# Substitutions at an acidic helix and its tail: a nanobody against an actinomycete carrier domain

What stands out on this target, a carrier domain-containing protein from Actinomycetes, is one helix glutamate that several binder residues meet at once. Carrier domains are small helical proteins that ferry intermediates tethered to a flexible arm. Every structure and every verdict on binding below is computed; none is a laboratory measurement.

Target sequence: MSDRKTQADIEDDLRKVIAEIFPHQQVELTSATPLFNGGLSLNSTQMIELTLAFETFYDIELEPELLTTENFATLGSLSELLEELLDDEVSPV

Starting nanobody, the first parent: QVQLQESGGGLVQAGGSLRLSCTTSGLTSSTRASSWFRQAPGEEREFVGAIRRLTGTTDYADSVKGRFTISRDNAKNTFYLQMNSLKTEDTAVYYCAAREERPSYNPEEYDYWGQGTQVTVSS

In silico complex, binder last:
Amino acid sequence: MSDRKTQADIEDDLRKVIAEIFPHQQVELTSATPLFNGGLSLNSTQMIELTLAFETFYDIELEPELLTTENFATLGSLSELLEELLDDEVSPV
Amino acid sequence: QVQLQESGGGLVQAGGSLRLSCTTSGLTSSTRASSWFRQAPGEEREFVGAIRRLTGTTDYADSVKGRFTISRDNAKNTFYLQMNSLKTEDTAVYYCAAREERPSYNPEEYDYWGQGTQVTVSS
Repeated sequence: MSDRKTQADIEDDLRKVIAEIFPHQQVELTSATPLFNGGLSLNSTQMIELTLAFETFYDIELEPELLTTENFATLGSLSELLEELLDDEVSPV
Repeated sequence: QVQLQESGGGLVQAGGSLRLSCTTSGLTSSTRASSWFRQAPGEEREFVGAIRRLTGTTDYADSVKGRFTISRDNAKNTFYLQMNSLKTEDTAVYYCAAREERPSYNPEEYDYWGQGTQVTVSS
């Protein structure tokens, strides 16, 4: 059975991705940190860059219907979406 | 306080269709899976299907796949079970349930339950 990433694992992955693509940003990245409208304060170009970066990191394509302000509000909310997207099993027990 | 309430049950002829609704209240972002179970007399509750909150991905038991469809309306805090091509074997009390993790085939893993709605399929 393959290793499952938790929300915390994904938040760590995204911290690495953000540090790579935005190397000069100094915002502390917690679950509550906003991605736009505060926190990282990403503009639309940077949100596209982030999305492409994590799609490459996970080898996925995010369906356009999932590109919502709710899903992208914070590091935590994006990590919840990705946790659910990457986990395609139904628990046997 | 979390509450789930089923509606839409009733009597329907075999081959017919019926749509069940599950209205939720008091449950917000913590729910990850919303599921339907059913229980025929003298049997244990059995998984029918589920929908995941964020992606909308659905999963179905083999016995209903292709005939039943789960959908949701987040603005109304409601998810649905559309049942088509109904068979007498589908006669059961249908329950909606919710869970703070991925869906599970095991009803004992679910935190929140409705009271059930009867579906009777006549020949």

That glutamate is E84 of the target. Around it lie more acids, E80 and E83 in helices and D87, D88 and E89 in a loop, followed by the less polar tail V90, S91, P92 and V93. The binder approaches with three loops, CDR1 to CDR3, and its residues are numbered sequentially along the chain. Each candidate below changes one binder residue of the current parent and is compared with that parent.

## T55K

With respect to the target, does the T55K variant of the binder bind more tightly than the parent?

Prediction: No; binding is far weaker, and the parent stays.

In the parent, CDR2 residue T55 lies against L66, E84 and L85 of the target and hydrogen-bonds to E84 through both its backbone and its side chain. With K55, the model settles on no reliable placement, so there are no new contacts to read. Lysine's charge should suit E84, so its extra length is the likelier problem, though that is an inference.

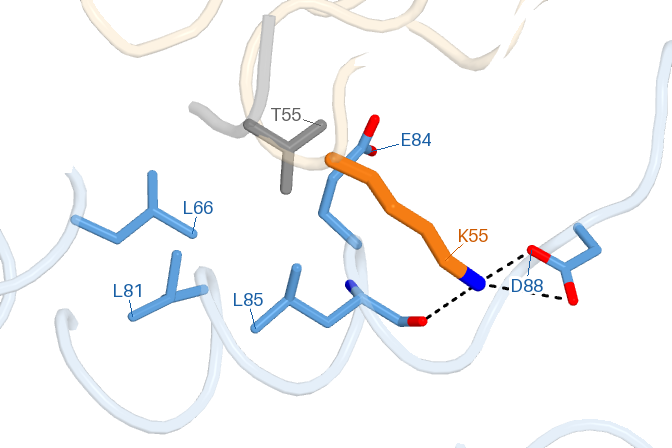
Close-up of T55K with target residues L66, L81, E84, L85 and D88; the old side chain is gray, the new one orange and the target blue. These views use one predicted model apiece and draw its polar contacts as dashes; only those that persist from model to model count as bonds in the text.

## R32V

Would R32V help or hurt the interaction with the target?

Prediction: Hurt. The candidate is expected to bind less well, and the parent is kept.

R32, in CDR1, forms a salt bridge with the target's E83. V32 instead rests against neighboring E84. Valine carries no charge, so it cannot replace the ion pair, which probably accounts for the loss.

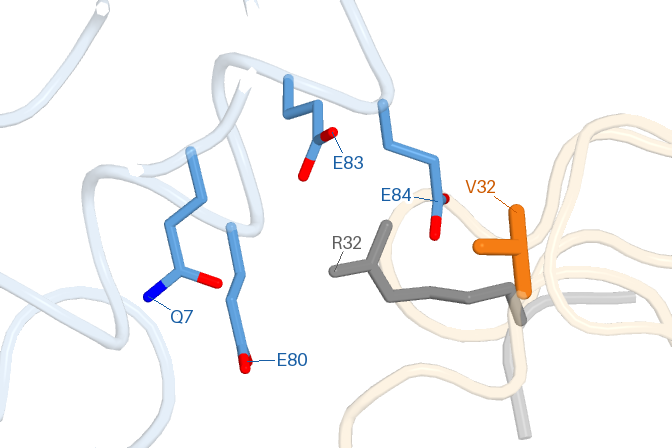
Close-up of R32V with target residues Q7, E80, E83 and E84.

## R99Q

Does R99Q weaken or strengthen binding to the target?

Prediction: Weakens. The parent remains in place.

R99 sits in CDR3 and makes only glancing contact with the target's S91; Q99 makes no lasting contact at all. So slight a change does not explain the result. Glutamine does remove a positive charge from a binder facing many acids, but whether that matters here is a guess.

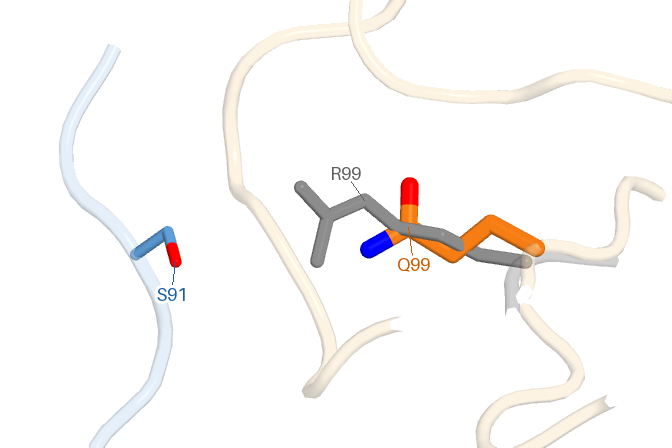
Close-up of R99Q with target residue S91.

## P103D

If the binder carried P103D, would its binding to the target get stronger?

Prediction: No, it would weaken instead, so the parent is unchanged.

P103, in CDR3, lies against the target's V90 and shares a backbone-to-backbone hydrogen bond with S91. D103 loses both and touches P92. Nearby, binder residue R52 gains salt bridges with D87 and D88 but gives up its hydrogen bonds to the backbones of D87 and E89, while T55 picks up a hydrogen bond to D88. A likely reason for the loss is that aspartate brings negative charge to an already acidic surface and a polar group to a greasy contact.

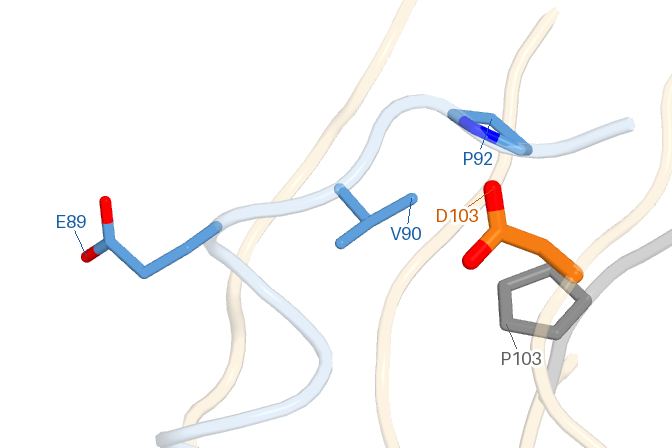
Close-up of P103D with target residues E89, V90 and P92.

## R53M

With respect to the target, does the R53M variant of the binder bind more tightly than the parent?

Prediction: No; binding is weaker, and the parent carries on.

R53, in CDR2, forms a salt bridge with the target's E80. M53 has no charge to offer and keeps only a backbone hydrogen bond to E84. Binder residue R32 takes up a salt bridge with E80, yet this does not rescue the candidate. The lost charge at position 53 plausibly matters.

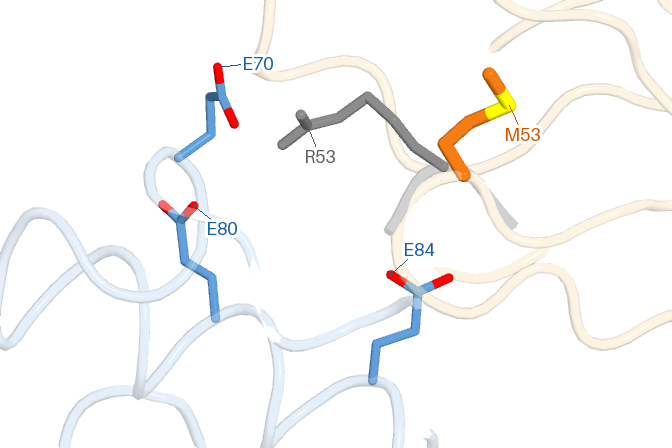
Close-up of R53M with target residues E70, E80 and E84.

## R32I

Would R32I help or hurt the interaction with the target?

Prediction: Hurt, and badly. The parent stays.

The parent's R32 again supplies the salt bridge to the target's E83. With I32, the modelled complex has no dependable arrangement, so its contacts cannot be compared. Like valine before it, isoleucine is uncharged, and the inference is the same: this acidic patch favors a positive partner.

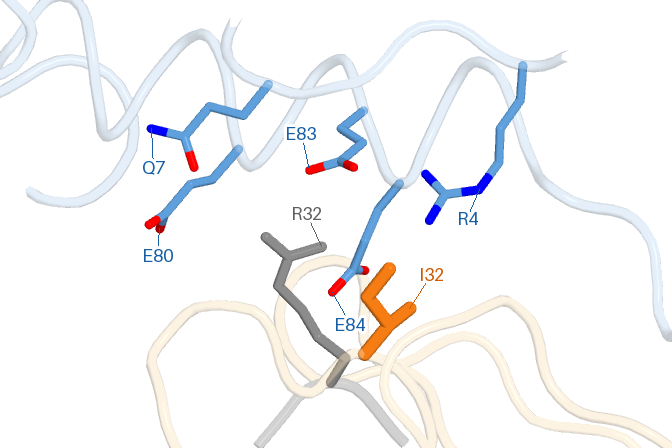
Close-up of R32I with target residues R4, Q7, E80, E83 and E84.

## T55A

Does T55A weaken or strengthen binding to the target?

Prediction: Strengthens. T55A is carried forward and becomes the new parent.

A55 keeps the backbone hydrogen bond to the target's E84 and its contact with E84 and L85. It gives up the side-chain hydrogen bond to E84 and the touch on L66. Elsewhere, R52 loses contact with E84, and R102 with S91. Contacts are lost and none gained, so they do not explain the improvement. A smaller side chain may simply sit more comfortably here, which would also fit the failure of lysine.

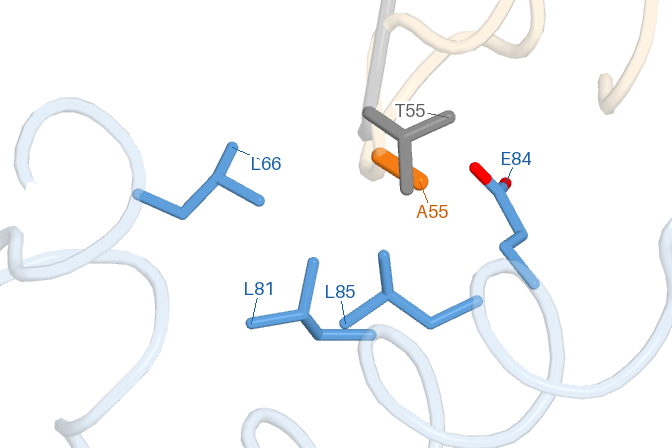
Close-up of T55A with target residues L66, L81, E84 and L85.

## D59G

If the binder carried D59G, would its binding to the target get stronger?

Prediction: No, it would weaken greatly. The T55A parent is retained.

D59, in CDR2, rests against the target's V90; G59 holds on to nothing. The CDR3 contacts suffer too: Y105 loses its backbone hydrogen bond with S91, and N106 its contact with V93. R52 gains a salt bridge with D87 and contact with E84 while leaving D88. Glycine has no side chain with which to cover V90, a plausible part of the loss.

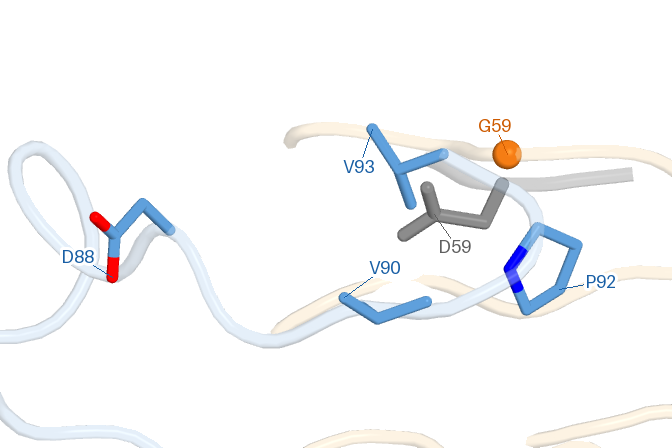
Close-up of D59G with target residues D88, V90, P92 and V93.

## Y105A

With respect to the target, does the Y105A variant of the binder bind more tightly than the parent?

Prediction: Yes, it binds more tightly. Y105A joins T55A in the new parent.

Y105, in CDR3, covers the target's V90, P92 and V93 and shares a backbone-to-backbone hydrogen bond with S91. A105 keeps that bond and drops the rest. Meanwhile the binder's framework residue F47 comes to rest on V90, and R52 on E84. Perhaps removing the bulky ring makes room for these contacts, but that is an inference.

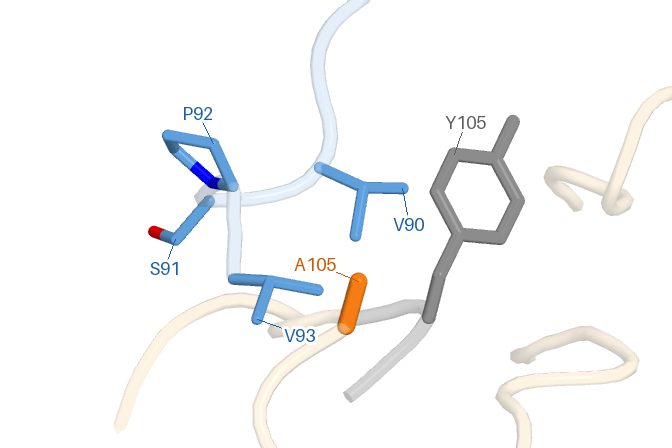
Close-up of Y105A with target residues V90, S91, P92 and V93.

## R52Q

Would R52Q help or hurt the interaction with the target?

Prediction: Hurt, by a large margin. The parent is unchanged.

R52, in CDR2, forms a salt bridge with the target's D87, hydrogen-bonds to the backbone of E89 and lies against E84 and D87. Q52 keeps contact with E84 and hydrogen-bonds to its backbone, but the salt bridge is gone. Binder residue R32 moves over to pair with D87, and A55 loses its contact with E84. Glutamine is polar but neutral, so the missing charge is the likely cost.

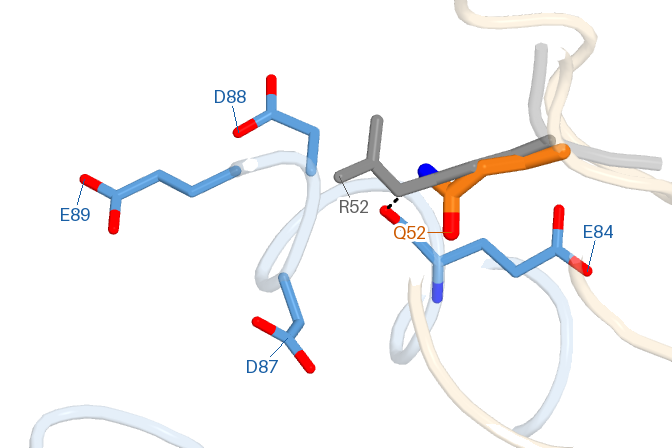
Close-up of R52Q with target residues E84, D87, D88 and E89.

## L54F

Does L54F weaken or strengthen binding to the target?

Prediction: Weakens, and strongly. The parent holds.

L54, in CDR2, nestles against the target's E80, L81 and E84 and makes a backbone hydrogen bond to E84. F54 reproduces every one of these contacts. They therefore do not explain the large loss, and the model offers no clear reason.

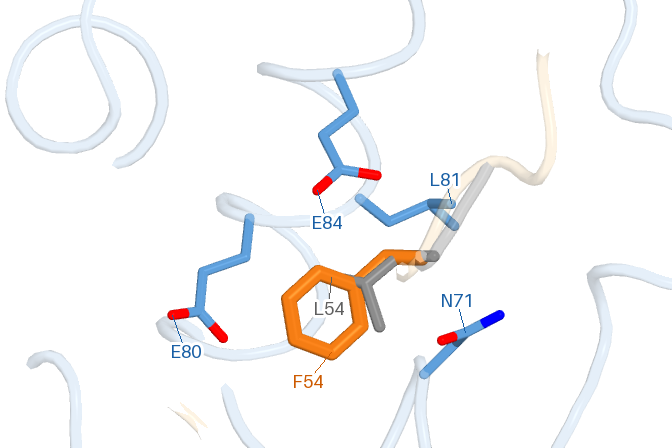
Close-up of L54F with target residues N71, E80, L81 and E84.

## A55R

If the binder carried A55R, would its binding to the target get stronger?

Prediction: No, it would become much weaker, so the parent stays.

A55 touches the target's E84 and L85 and hydrogen-bonds to E84 through its backbone. With R55, the model again finds no trustworthy placement. Arginine, like lysine earlier, is long and positive. Both fail beside an acid that should attract them, which suggests that bulk is poorly tolerated here.

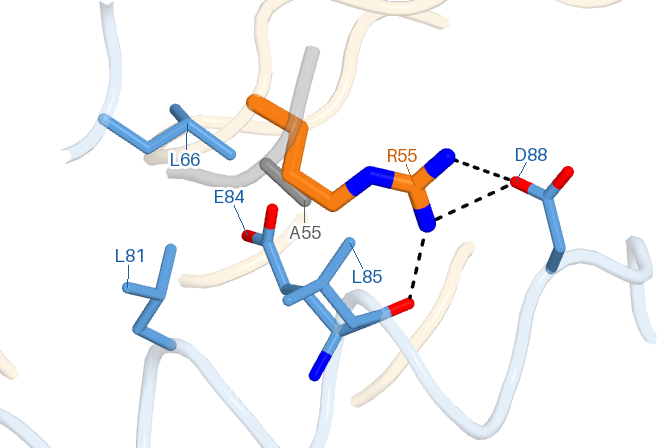
Close-up of A55R with target residues L66, L81, E84, L85 and D88.

## N106W

With respect to the target, does the N106W variant of the binder bind more tightly than the parent?

Prediction: No; binding is weaker, and the parent is kept.

N106, in CDR3, sits against the target's V93. W106 leaves V93 for P92. The much larger aromatic ring thus exchanges one neighbor for another rather than adding to the interface, and its size may be a burden.

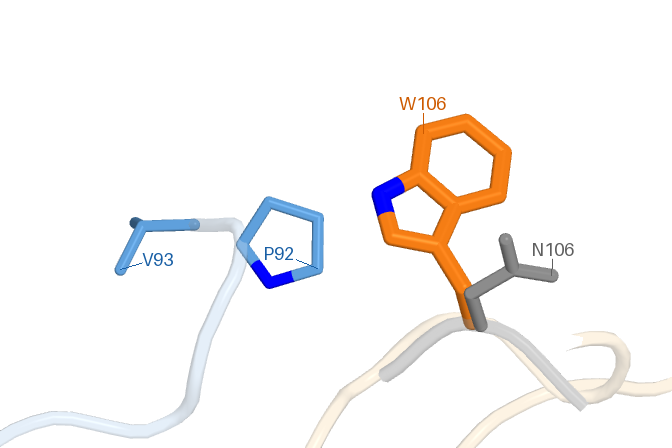
Close-up of N106W with target residues P92 and V93.

## S104D

Would S104D help or hurt the interaction with the target?

Prediction: Neither, really. Binding is about the same, and the parent is not replaced.

S104, in CDR3, only grazes the target's V90, S91 and P92, and D104 grazes V90 alone. Elsewhere, R102 gains contact with D87, while R52 loses its hydrogen bond to the backbone of E89 and P103 its backbone bond with S91. A side chain so lightly engaged probably has little influence.

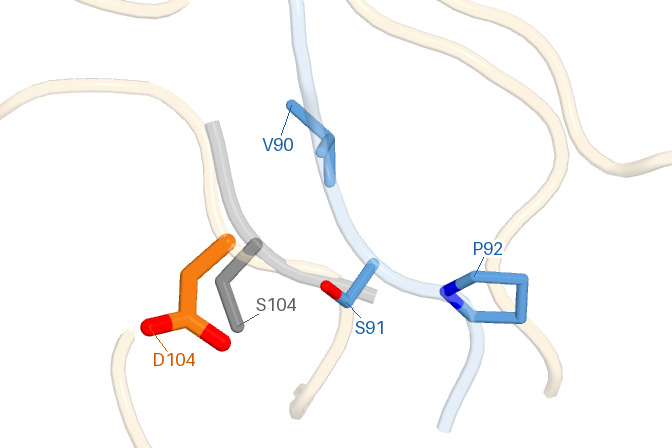
Close-up of S104D with target residues V90, S91 and P92.

## R102Y

Does R102Y weaken or strengthen binding to the target?

Prediction: Weakens. The parent remains.

R102, in CDR3, forms a salt bridge with the target's D87 and hydrogen bonds to S91 and the backbone of E89, despite lying close to the like-charged R4. Y102 escapes that repulsion, touches R4, E83 and D87, and hydrogen-bonds to E83. It has no charge to pair with D87, however, and that loss seems to outweigh the relief.

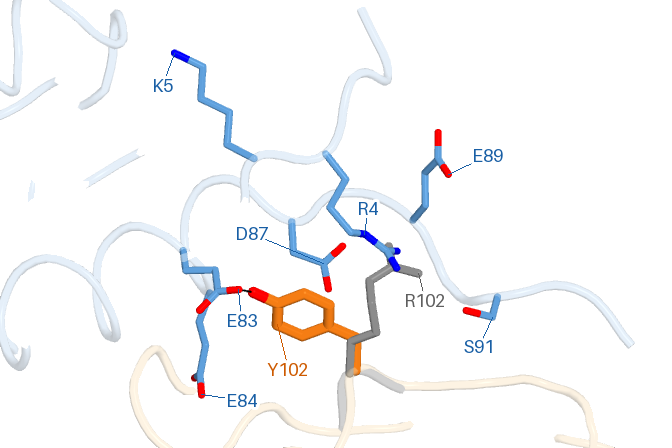
Close-up of R102Y with target residues R4, K5, E83, E84, D87, E89 and S91.

## L54R

If the binder carried L54R, would its binding to the target get stronger?

Prediction: Yes, it would get stronger. L54R is added to T55A and Y105A in the new parent.

R54 keeps leucine's contacts with the target's E80, L81 and E84, along with the backbone hydrogen bond to E84. It adds a salt bridge with E80, a hydrogen bond to N71 and contact with S77. Binder residue R53 regains its salt bridge with E80, and R32 also touches that residue. Positive charge beside E80 is the likely benefit.

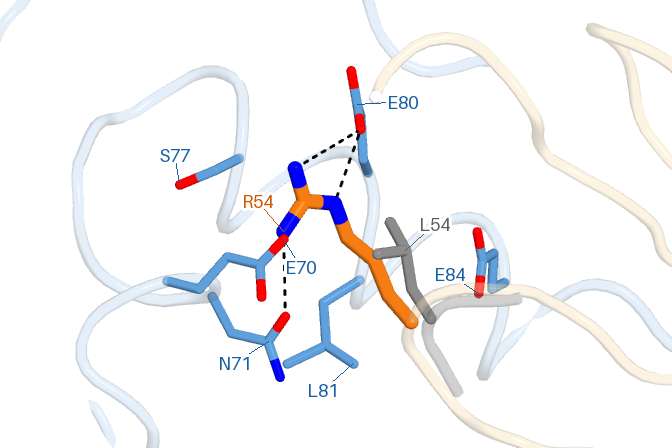
Close-up of L54R with target residues E70, N71, S77, E80, L81 and E84.

## D59G in the L54R parent

With respect to the target, does the D59G variant of the binder bind more tightly than this newer parent?

Prediction: No; binding is weaker, and the parent stands.

D59 still rests against the target's V90, and G59 merely brushes it. R32 also loses a salt bridge with E84, and R52 its contact with D87. As before, the absent side chain is a plausible cause.

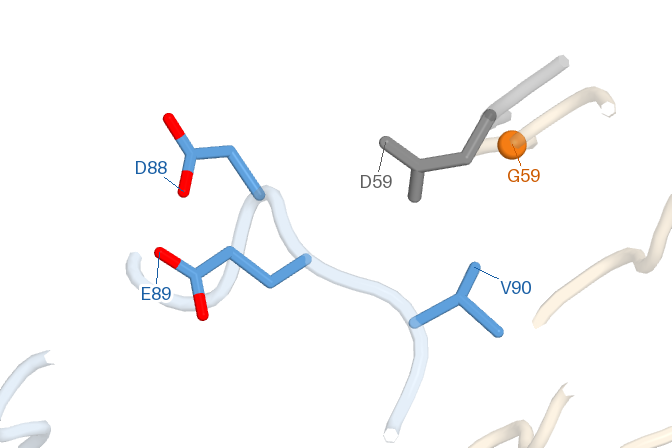
Close-up of D59G in the later parent, with target residues D88, E89 and V90.

## The best design

The overall best is the last parent, which carries T55A, Y105A and L54R. It is predicted to bind far better than the starting nanobody, and its interface is modelled with confidence.

Final nanobody: QVQLQESGGGLVQAGGSLRLSCTTSGLTSSTRASSWFRQAPGEEREFVGAIRRRAGTTDYADSVKGRFTISRDNAKNTFYLQMNSLKTEDTAVYYCAAREERPSANPEEYDYWGQGTQVTVSS

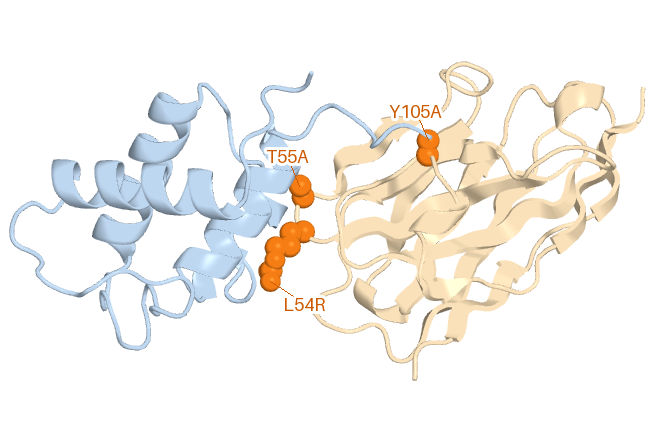
The whole final complex, with the target pale blue, the binder pale orange and the side chains that differ from the start shown as orange spheres.

## What this target wants from a binder

The predictions favor arginines facing the target's acids. Binder positions 32, 52 and 53 meet E80, E83, E84 and D87, and every uncharged replacement tried there is expected to weaken binding. Position 102 follows the same pattern, even with the target's R4 close by. At position 54, arginine is favored over leucine, while phenylalanine does poorly for reasons the contacts do not show.

Charge alone is not enough. Position 55 favors a small residue: alanine is predicted to beat threonine, while lysine and arginine both fare far worse. Its backbone hydrogen bond to E84 needs no large side chain.

Along the tail from V90 to V93, the predictions favor a modest fit. Proline at 103 and aspartate at 59 are worth keeping against V90, given that aspartate and glycine, respectively, do worse. Alanine is preferred to tyrosine at 105, and asparagine to tryptophan at 106. Position 104 appears tolerant of the one change tried, and the preference for arginine at 99 remains unexplained.

The things to avoid, then, are neutral replacements for the arginines that pair with acids, bulk at 55, and large aromatic rings at 54, 105 and 106. Most of these lessons rest on one or two substitutions, and all of them await experiment.